A minibinder against a bacterial four-helix bundle protein

A tryptophan lay at the heart of the binding site on the target, a bacterial four-helix bundle protein, amid a hydrophobic strip bordered by charged side chains. All structures and binding effects described here were computed, and would need to be confirmed by experiment.

Target sequence: MEKNVKKELDTIKQMVLRWQKSYLGWARDDGGNDYLIEEFSEEISMYVSPLVRRLCENDFLTSFEHHEFMDSCYNQLNELHDLIKIKEAETKTKPKGIWA

Starting binder sequence: LPETLRLWIALLLAIMSFGEAILNLRAEQREARRRGRRVDGRQRAALEAARETLLRAADRLSDDPEVRSWVARARRRFDEAMAAS

Co-folded model of the target and the binder:
């Protein structure tokens, strides 16, 4: 992988992480967050995947590098799911007044 | 990188920044409502700027039907977010 291609892919990875943080910030403490996982998944598949495929088709990435990069992006989706569950669990264990 | 791929990367980054700006404005709208205050105009301005960047990047690839679909979606999401004030 060329250095300028790696630099661009690293920038894309950082933006995926910023997306994840924004989705986590929007997630509600009380649940109802499944649609955020669907939205984040769609953004990766709709926008990131076609670009990385174009890089691979033009021989800027090997098939292995293509697959590895997309796995890295989808791992951020899986992490968001886990982080949302942690956020929801923290609300259940940190009451804000009345315990009933 | 070939110029066409550079245009696609620029468009992707613009789309990602636009999505982030949408989420930030949605969060500000919820917080402003909860606090009984006006929405911070900086979040609206940031979304407007992100839309302009996206439209400029997309214009350089305007013949692609997929790009046209993305622009249509972005315009709809922008209108919805601004109307929710």
């Amino acid at each position: 992988m060329e250095k300028n291609v790696k630099k661009e892919l690293d920038t894309i990875k950082q933006m995926v992480l910023r997306w994840q943080k924004s989705y986590l910030g929007w997630a509600r403490d009380d649940g109802g967050n499944d649609y955020l996982i669907e939205e984040f998944s769609e953004e990766i598949s709709m926008y990131v995947s076609p670009l990385v495929r174009r890089l691979c088709e033009n021989d800027f990435l090997t098939s292995f590098e293509h697959h590895e990069f997309m796995d890295s992006c989808y791992n951020q989706l899986n992490e968001l799911h886990d982080l949302i569950k942690i956020k929801e669990a923290e609300t259940k264990t940190k009451p804000k007044g009345i315990w009933a | 990188l070939p110029e066409t791929l550079r245009l696609w990367i620029a468009l992707l980054l613009a789309i990602m920044s636009f999505g982030e700006a949408i989420l930030n404005l949605r969060a500000e709208q919820r917080e402003a409502r909860r606090r009984g205050r006006r929405v911070d105009g900086r979040q609206r301005a940031a979304l407007e700027a992100a839309r302009e960047t996206l439209l400029r990047a997309a214009d350089r690839l305007s013949d692609d039907p997929e790009v046209r679909s993305w622009v249509a979606r972005a315009r709809r999401r922008f209108d919805e977010a601004m109307a929710a004030s």

The 85-residue binder laid its first helix along the strip, across target Trp19, while its third helix met target Glu43, Met46, Tyr47 and Arg54. Each trial was made on, and compared with, the best design so far, called the baseline.

Trial 1. Lysine in place of binder Trp8, with proline in place of Arg30, gave a poorer predicted binder. The tryptophan had rested against target Arg54, whereas the lysine touched target Leu51 and brought a like charge near that arginine. The proline lost Arg30's hydrogen bond to the backbone of target Trp26. Charge repulsion, the lost bond or proline's tendency to disrupt helices could each have contributed.

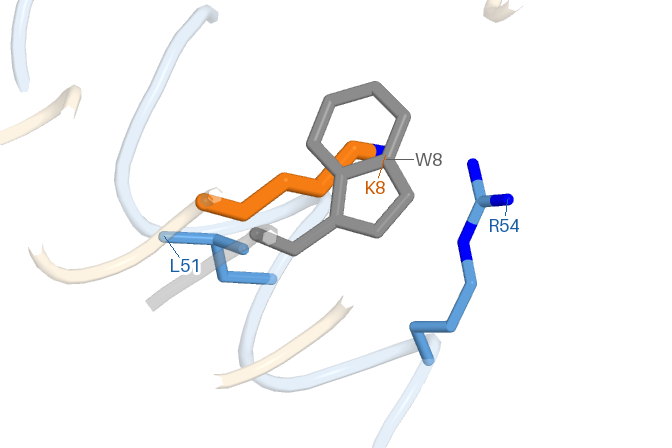
Lysine in place of binder Trp8, with the old side chain gray, the new one orange, and target Leu51 and Arg54 blue. Only one of the repeated predictions is pictured each time, with dashes for its possible hydrogen bonds; a bond that most other predictions lack is treated as absent in the text.

Trial 2. Predicted affinity fell with glutamate in place of binder Met16. The methionine had nestled among target Met15, Val16 and Trp19. Glutamate formed a salt bridge with target Arg18 but lost the Val16 contact and a backbone hydrogen bond to Trp19. The bridge probably did not repay the cost of putting a charge in hydrophobic surroundings.

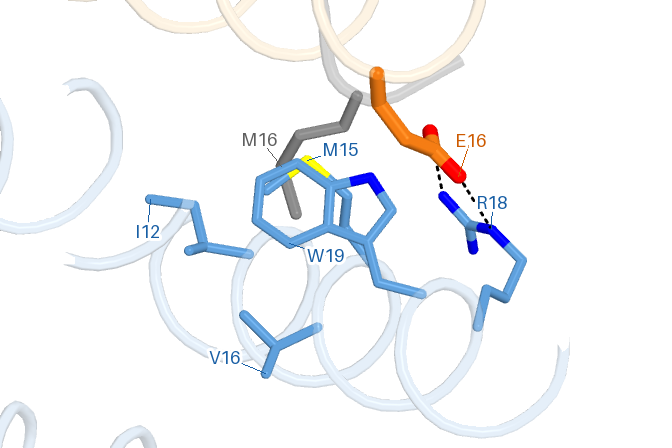
Glutamate in place of binder Met16, with target Met15, Val16, Arg18 and Trp19.

Trial 3. Tryptophan in place of binder Met16 was computed to be unfavorable. The ring kept methionine's partners and also reached target Glu43 and Val48, but the backbone hydrogen bond to target Trp19 disappeared, as did contacts elsewhere with target Thr11, Ser22 and Asn58. A rigid, bulky ring may have seated the helix less well than flexible methionine did.

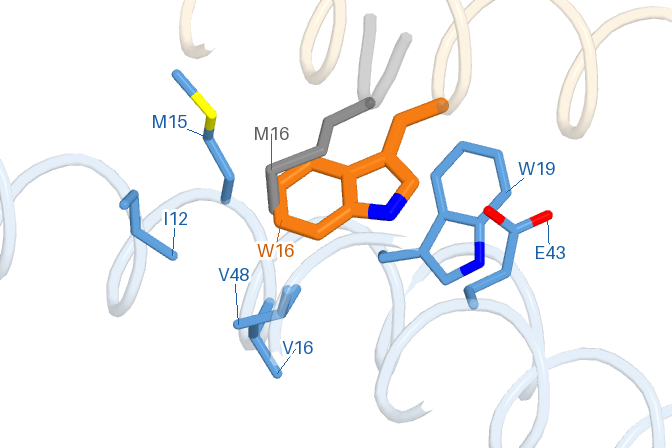
Tryptophan in place of binder Met16, with target Met15, Val16, Trp19, Glu43 and Val48.

Trial 4. With leucine in place of binder Ile9 and glycine in place of Arg30, the design was inferior by the score. Leucine stayed against target Glu8 but exchanged target Leu51 for Ile12. Glycine only grazed target Trp26, to which the arginine had been hydrogen-bonded. The two effects could not be separated.

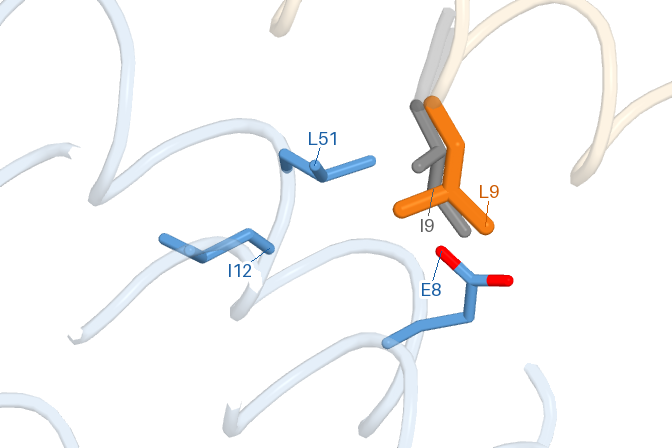
Leucine in place of binder Ile9, with target Glu8, Ile12 and Leu51.

Trial 5. Tyrosine in place of binder Arg30 left predicted affinity about level, and the starting design remained the baseline. The contacts with target Trp26 were lost, but so was the like-charge approach to target Arg28, and binder Arg73 gained a salt bridge with target Glu42. These changes may have offset one another, and Arg30's hydrogen bond appeared dispensable.

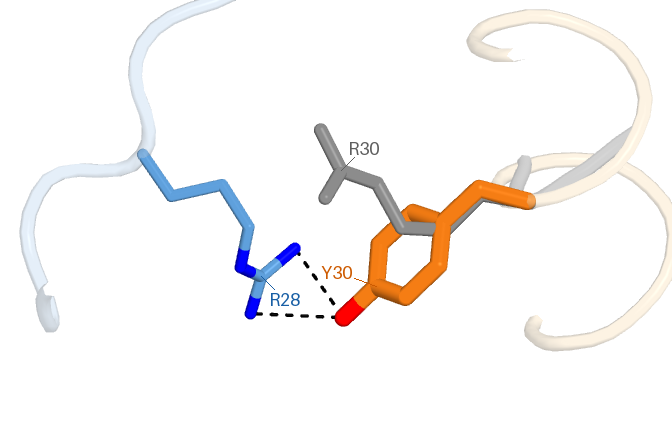
Tyrosine in place of binder Arg30 near target Arg28, with the old binder laid onto the new pose.

Trial 6. Predicted affinity rose with lysine in place of binder Leu13, and the edit entered the baseline. Leucine had touched only target Thr11. Lysine kept that contact, added target Met15 and formed a salt bridge with target Glu8. Its hydrocarbon stem and charged tip apparently suited this boundary between nonpolar and acidic surface.

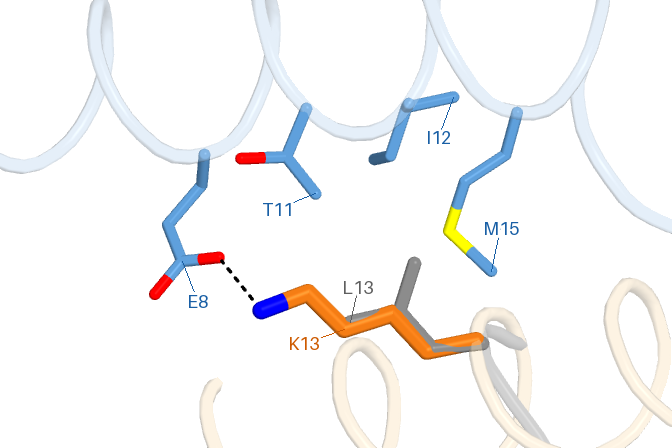
Lysine in place of binder Leu13, with target Glu8, Thr11 and Met15.

Trial 7. Tyrosine in place of binder Leu12, together with leucine in place of Ile15, was computed to be unfavorable. Leu12 had sat among target Ile12, Tyr47, Val48 and Leu51. The tyrosine gave up Ile12 and Val48 for target Pro50 and a hydrogen bond to target Arg54. Binder position 15 stayed against Tyr47, so poorer filling of the hydrophobic pocket seemed the likelier cause, though neither edit was tested alone.

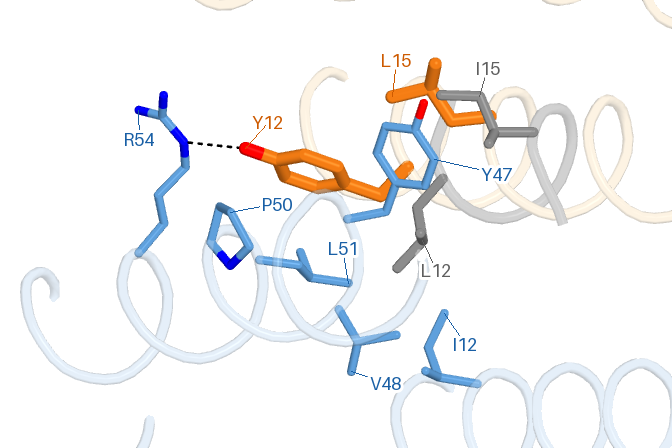
Tyrosine in place of binder Leu12 and leucine in place of Ile15, with target Ile12, Tyr47, Val48, Leu51 and Arg54.

Trial 8. Valine in place of both binder Trp8 and Gly19 was computed to be roughly neutral, and neither edit was kept. Binder Val8 scarcely reached target Arg54, on which the tryptophan had lain. Binder Val19 met target Trp19 and Glu43, where glycine had offered almost nothing. A gain at one position may have masked a loss at the other.

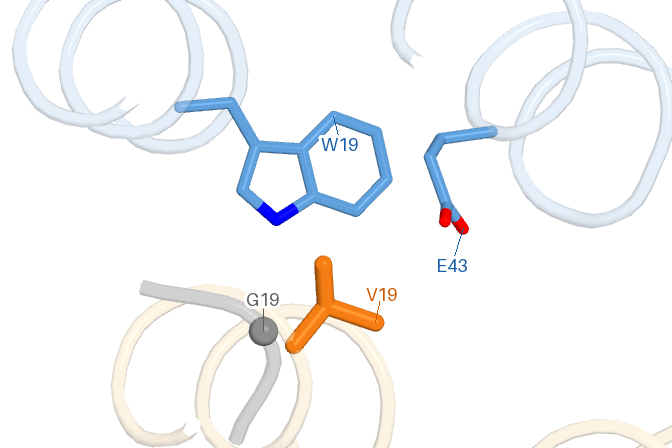
Valine in place of binder Gly19, with target Trp19 and Glu43.

Trial 9. Arginine in place of binder Lys13 made a poorer predicted binder. Both side chains formed a salt bridge with target Glu8 and lay against target Thr11 and Met15, so the contacts did not explain the difference.

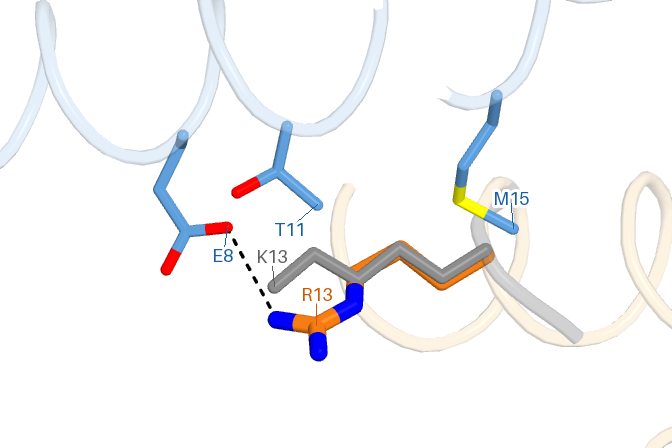
Arginine in place of binder Lys13, with target Glu8, Thr11 and Met15.

Trial 10. Isoleucine in place of binder Gly19 was superior by the score and joined Lys13 in the baseline. Where glycine had only brushed target Trp19, isoleucine fitted against target Trp19, Glu43 and Tyr47. The binder's third helix also gained salt bridges with target Glu39 and Arg54. The branched side chain probably filled a gap between the aromatic rings, and replacing glycine may have steadied the first helix.

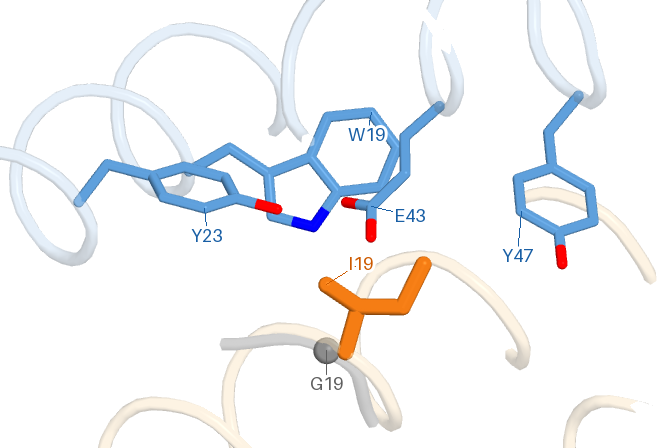
Isoleucine in place of binder Gly19, with target Trp19, Tyr23, Glu43 and Tyr47.

Trial 11. With aspartate in place of both binder Leu1 and Glu20, predicted affinity fell sharply. Leu1 had covered target Val5 and Phe60, a nonpolar patch that aspartate all but abandoned, and binder Pro2 also left Phe60. Binder Asp20 kept the salt bridge to target Arg18 but, being one carbon shorter, no longer lay along that side chain. Either edit could have been costly.

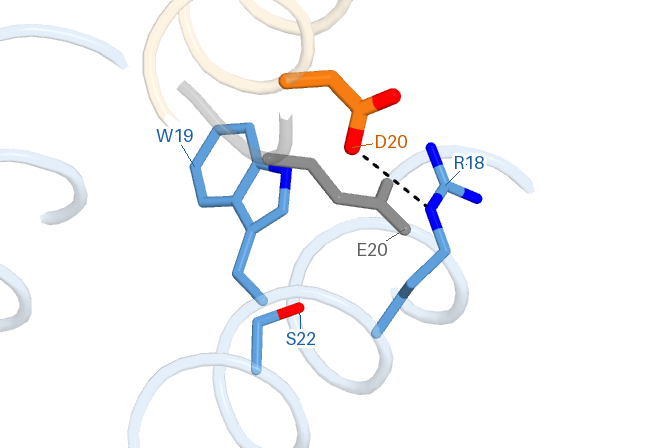
Aspartate in place of binder Glu20, with target Arg18, Trp19 and Ser22.

Trial 12. The design with tyrosine in place of binder Leu5 and lysine in place of Arg77 was inferior by the score. Tyrosine kept target Phe60 but traded target Arg54 and Asn58 for Leu55. On the third helix, arginine had bridged target Glu39 and Glu43, whereas lysine held only Glu43, perhaps because its compact charged group could not span both. The share of each edit was unresolved.

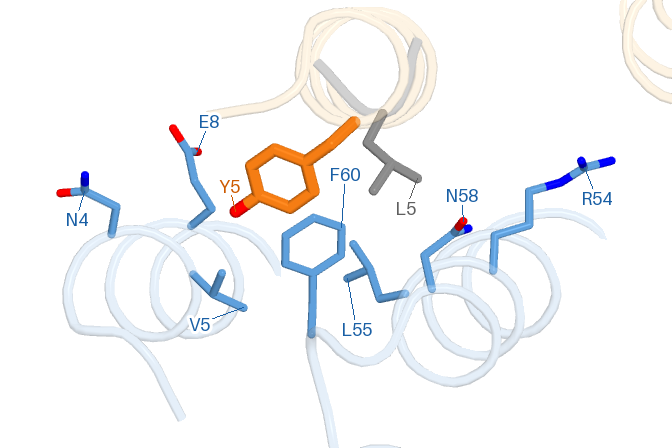
Tyrosine in place of binder Leu5, with target Arg54, Leu55, Asn58 and Phe60.

Trial 13. Valine in place of both binder Leu23 and Ala81 yielded a better predicted binder, and both edits were carried forward. Val23 retained target Ser22 and Tyr23 and added target Trp26. Nearby, binder Asn24 gained a hydrogen bond to Ser22 and binder Ala27 met Trp26, suggesting that the shorter side chain let the helix settle closer. Position 81 had no lasting target contact before or after, although an indirect contribution remained possible.

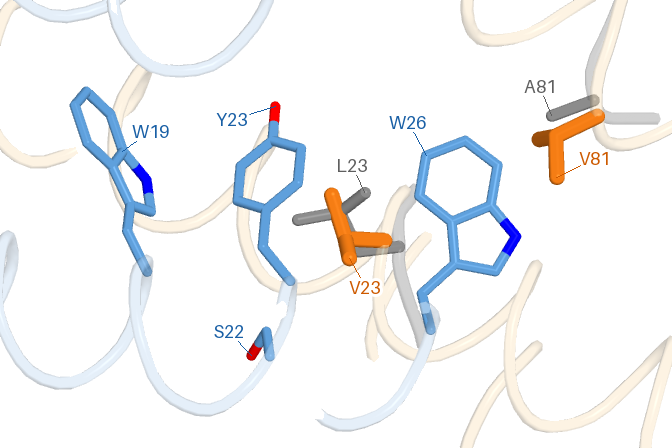
Valine in place of binder Leu23 and Ala81, with target Ser22, Tyr23 and Trp26.

Trial 14. Tyrosine in place of both binder Met16 and Trp70 was computed to be strongly unfavorable. In the baseline, Met16 was surrounded by target Ile12, Met15, Val16, Trp19 and Val48, and Trp70 leaned on target Tyr47. The edited binder could not be placed reliably, leaving its contacts unknown. A poor fit for a ring at position 16 would agree with trial 3, but losing Trp70 may also have mattered.

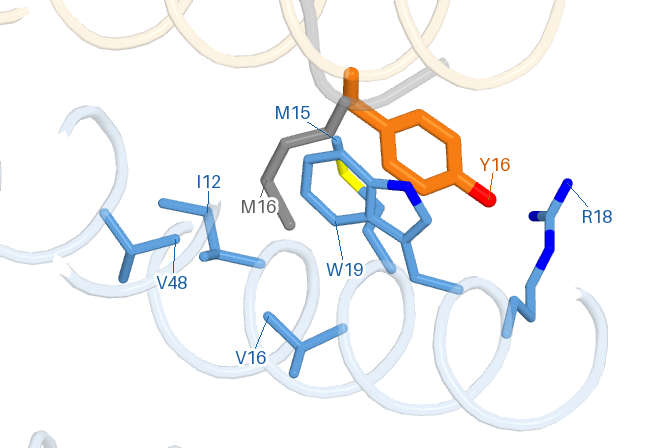
Tyrosine in place of binder Met16, with target Ile12, Met15, Val16, Trp19 and Val48.

Trial 15. Tryptophan in place of binder Lys13, combined with glutamine in place of Glu20, produced a far poorer predicted binder. Tryptophan kept target Thr11 and Met15 but lost the salt bridge with target Glu8. Glutamine left target Arg18 for target Trp19 and a hydrogen bond to target Ser22. Removing both charge pairs plausibly explained the drop, and binder Leu1 also came away from its patch.

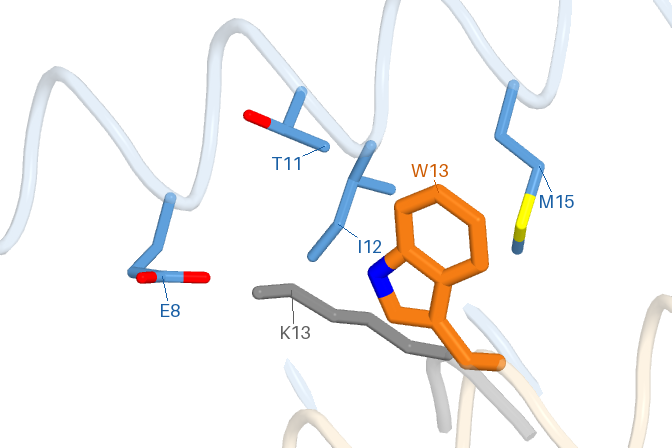
Tryptophan in place of binder Lys13, with target Glu8, Thr11 and Met15.

Trial 16. Aspartate in place of binder Glu20, on its own, was far inferior by the score. Glutamate had both lain against target Arg18 and paired with its charge. No trustworthy pose emerged for the variant, so a need for glutamate's extra length could only be inferred. The result suggested that this edit might account for much of the loss in trial 11, even though the salt bridge had survived there.

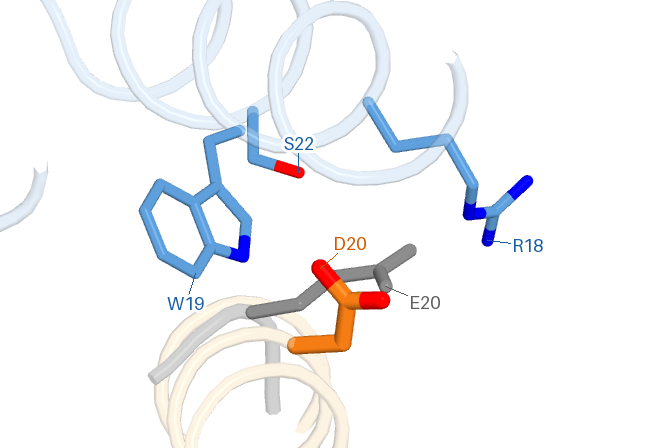
Aspartate in place of binder Glu20, with target Arg18, Trp19 and Ser22.

The best design was that of trial 13, carrying Lys13, Ile19, Val23 and Val81. It was a far better predicted binder than the starting design, and its interface was modelled with confidence.

Final binder sequence: LPETLRLWIALLKAIMSFIEAIVNLRAEQREARRRGRRVDGRQRAALEAARETLLRAADRLSDDPEVRSWVARARRRFDEVMAAS

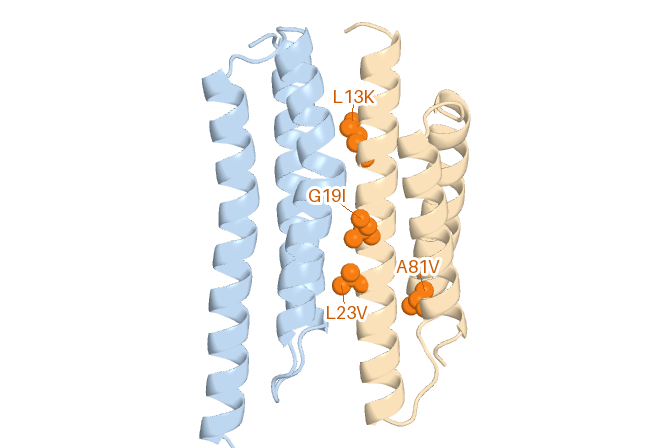
The final complex, with the target pale blue, the binder pale orange and the side chains that differ from the start as orange spheres.

Overall, the predictions favored an aliphatic ridge on the binder's first helix: leucine at 12 in the pocket by target Val48, flexible methionine at 16 and isoleucine at 19 around target Trp19, and probably compact valine at 23 near target Trp26. Beside the ridge they favored specific charge pairs, binder Lys13 with target Glu8 and binder Glu20 with target Arg18. Evidence from paired edits alone supported keeping binder Leu1 and Leu5 on target Phe60, binder Trp8 on target Arg54, binder Trp70 on target Tyr47, and binder Arg77 between target Glu39 and Glu43. The predictions disfavored an acidic or aromatic side chain at binder position 16, a bare glycine at 19, and even the charge-preserving exchanges to arginine at 13 and, especially, aspartate at 20.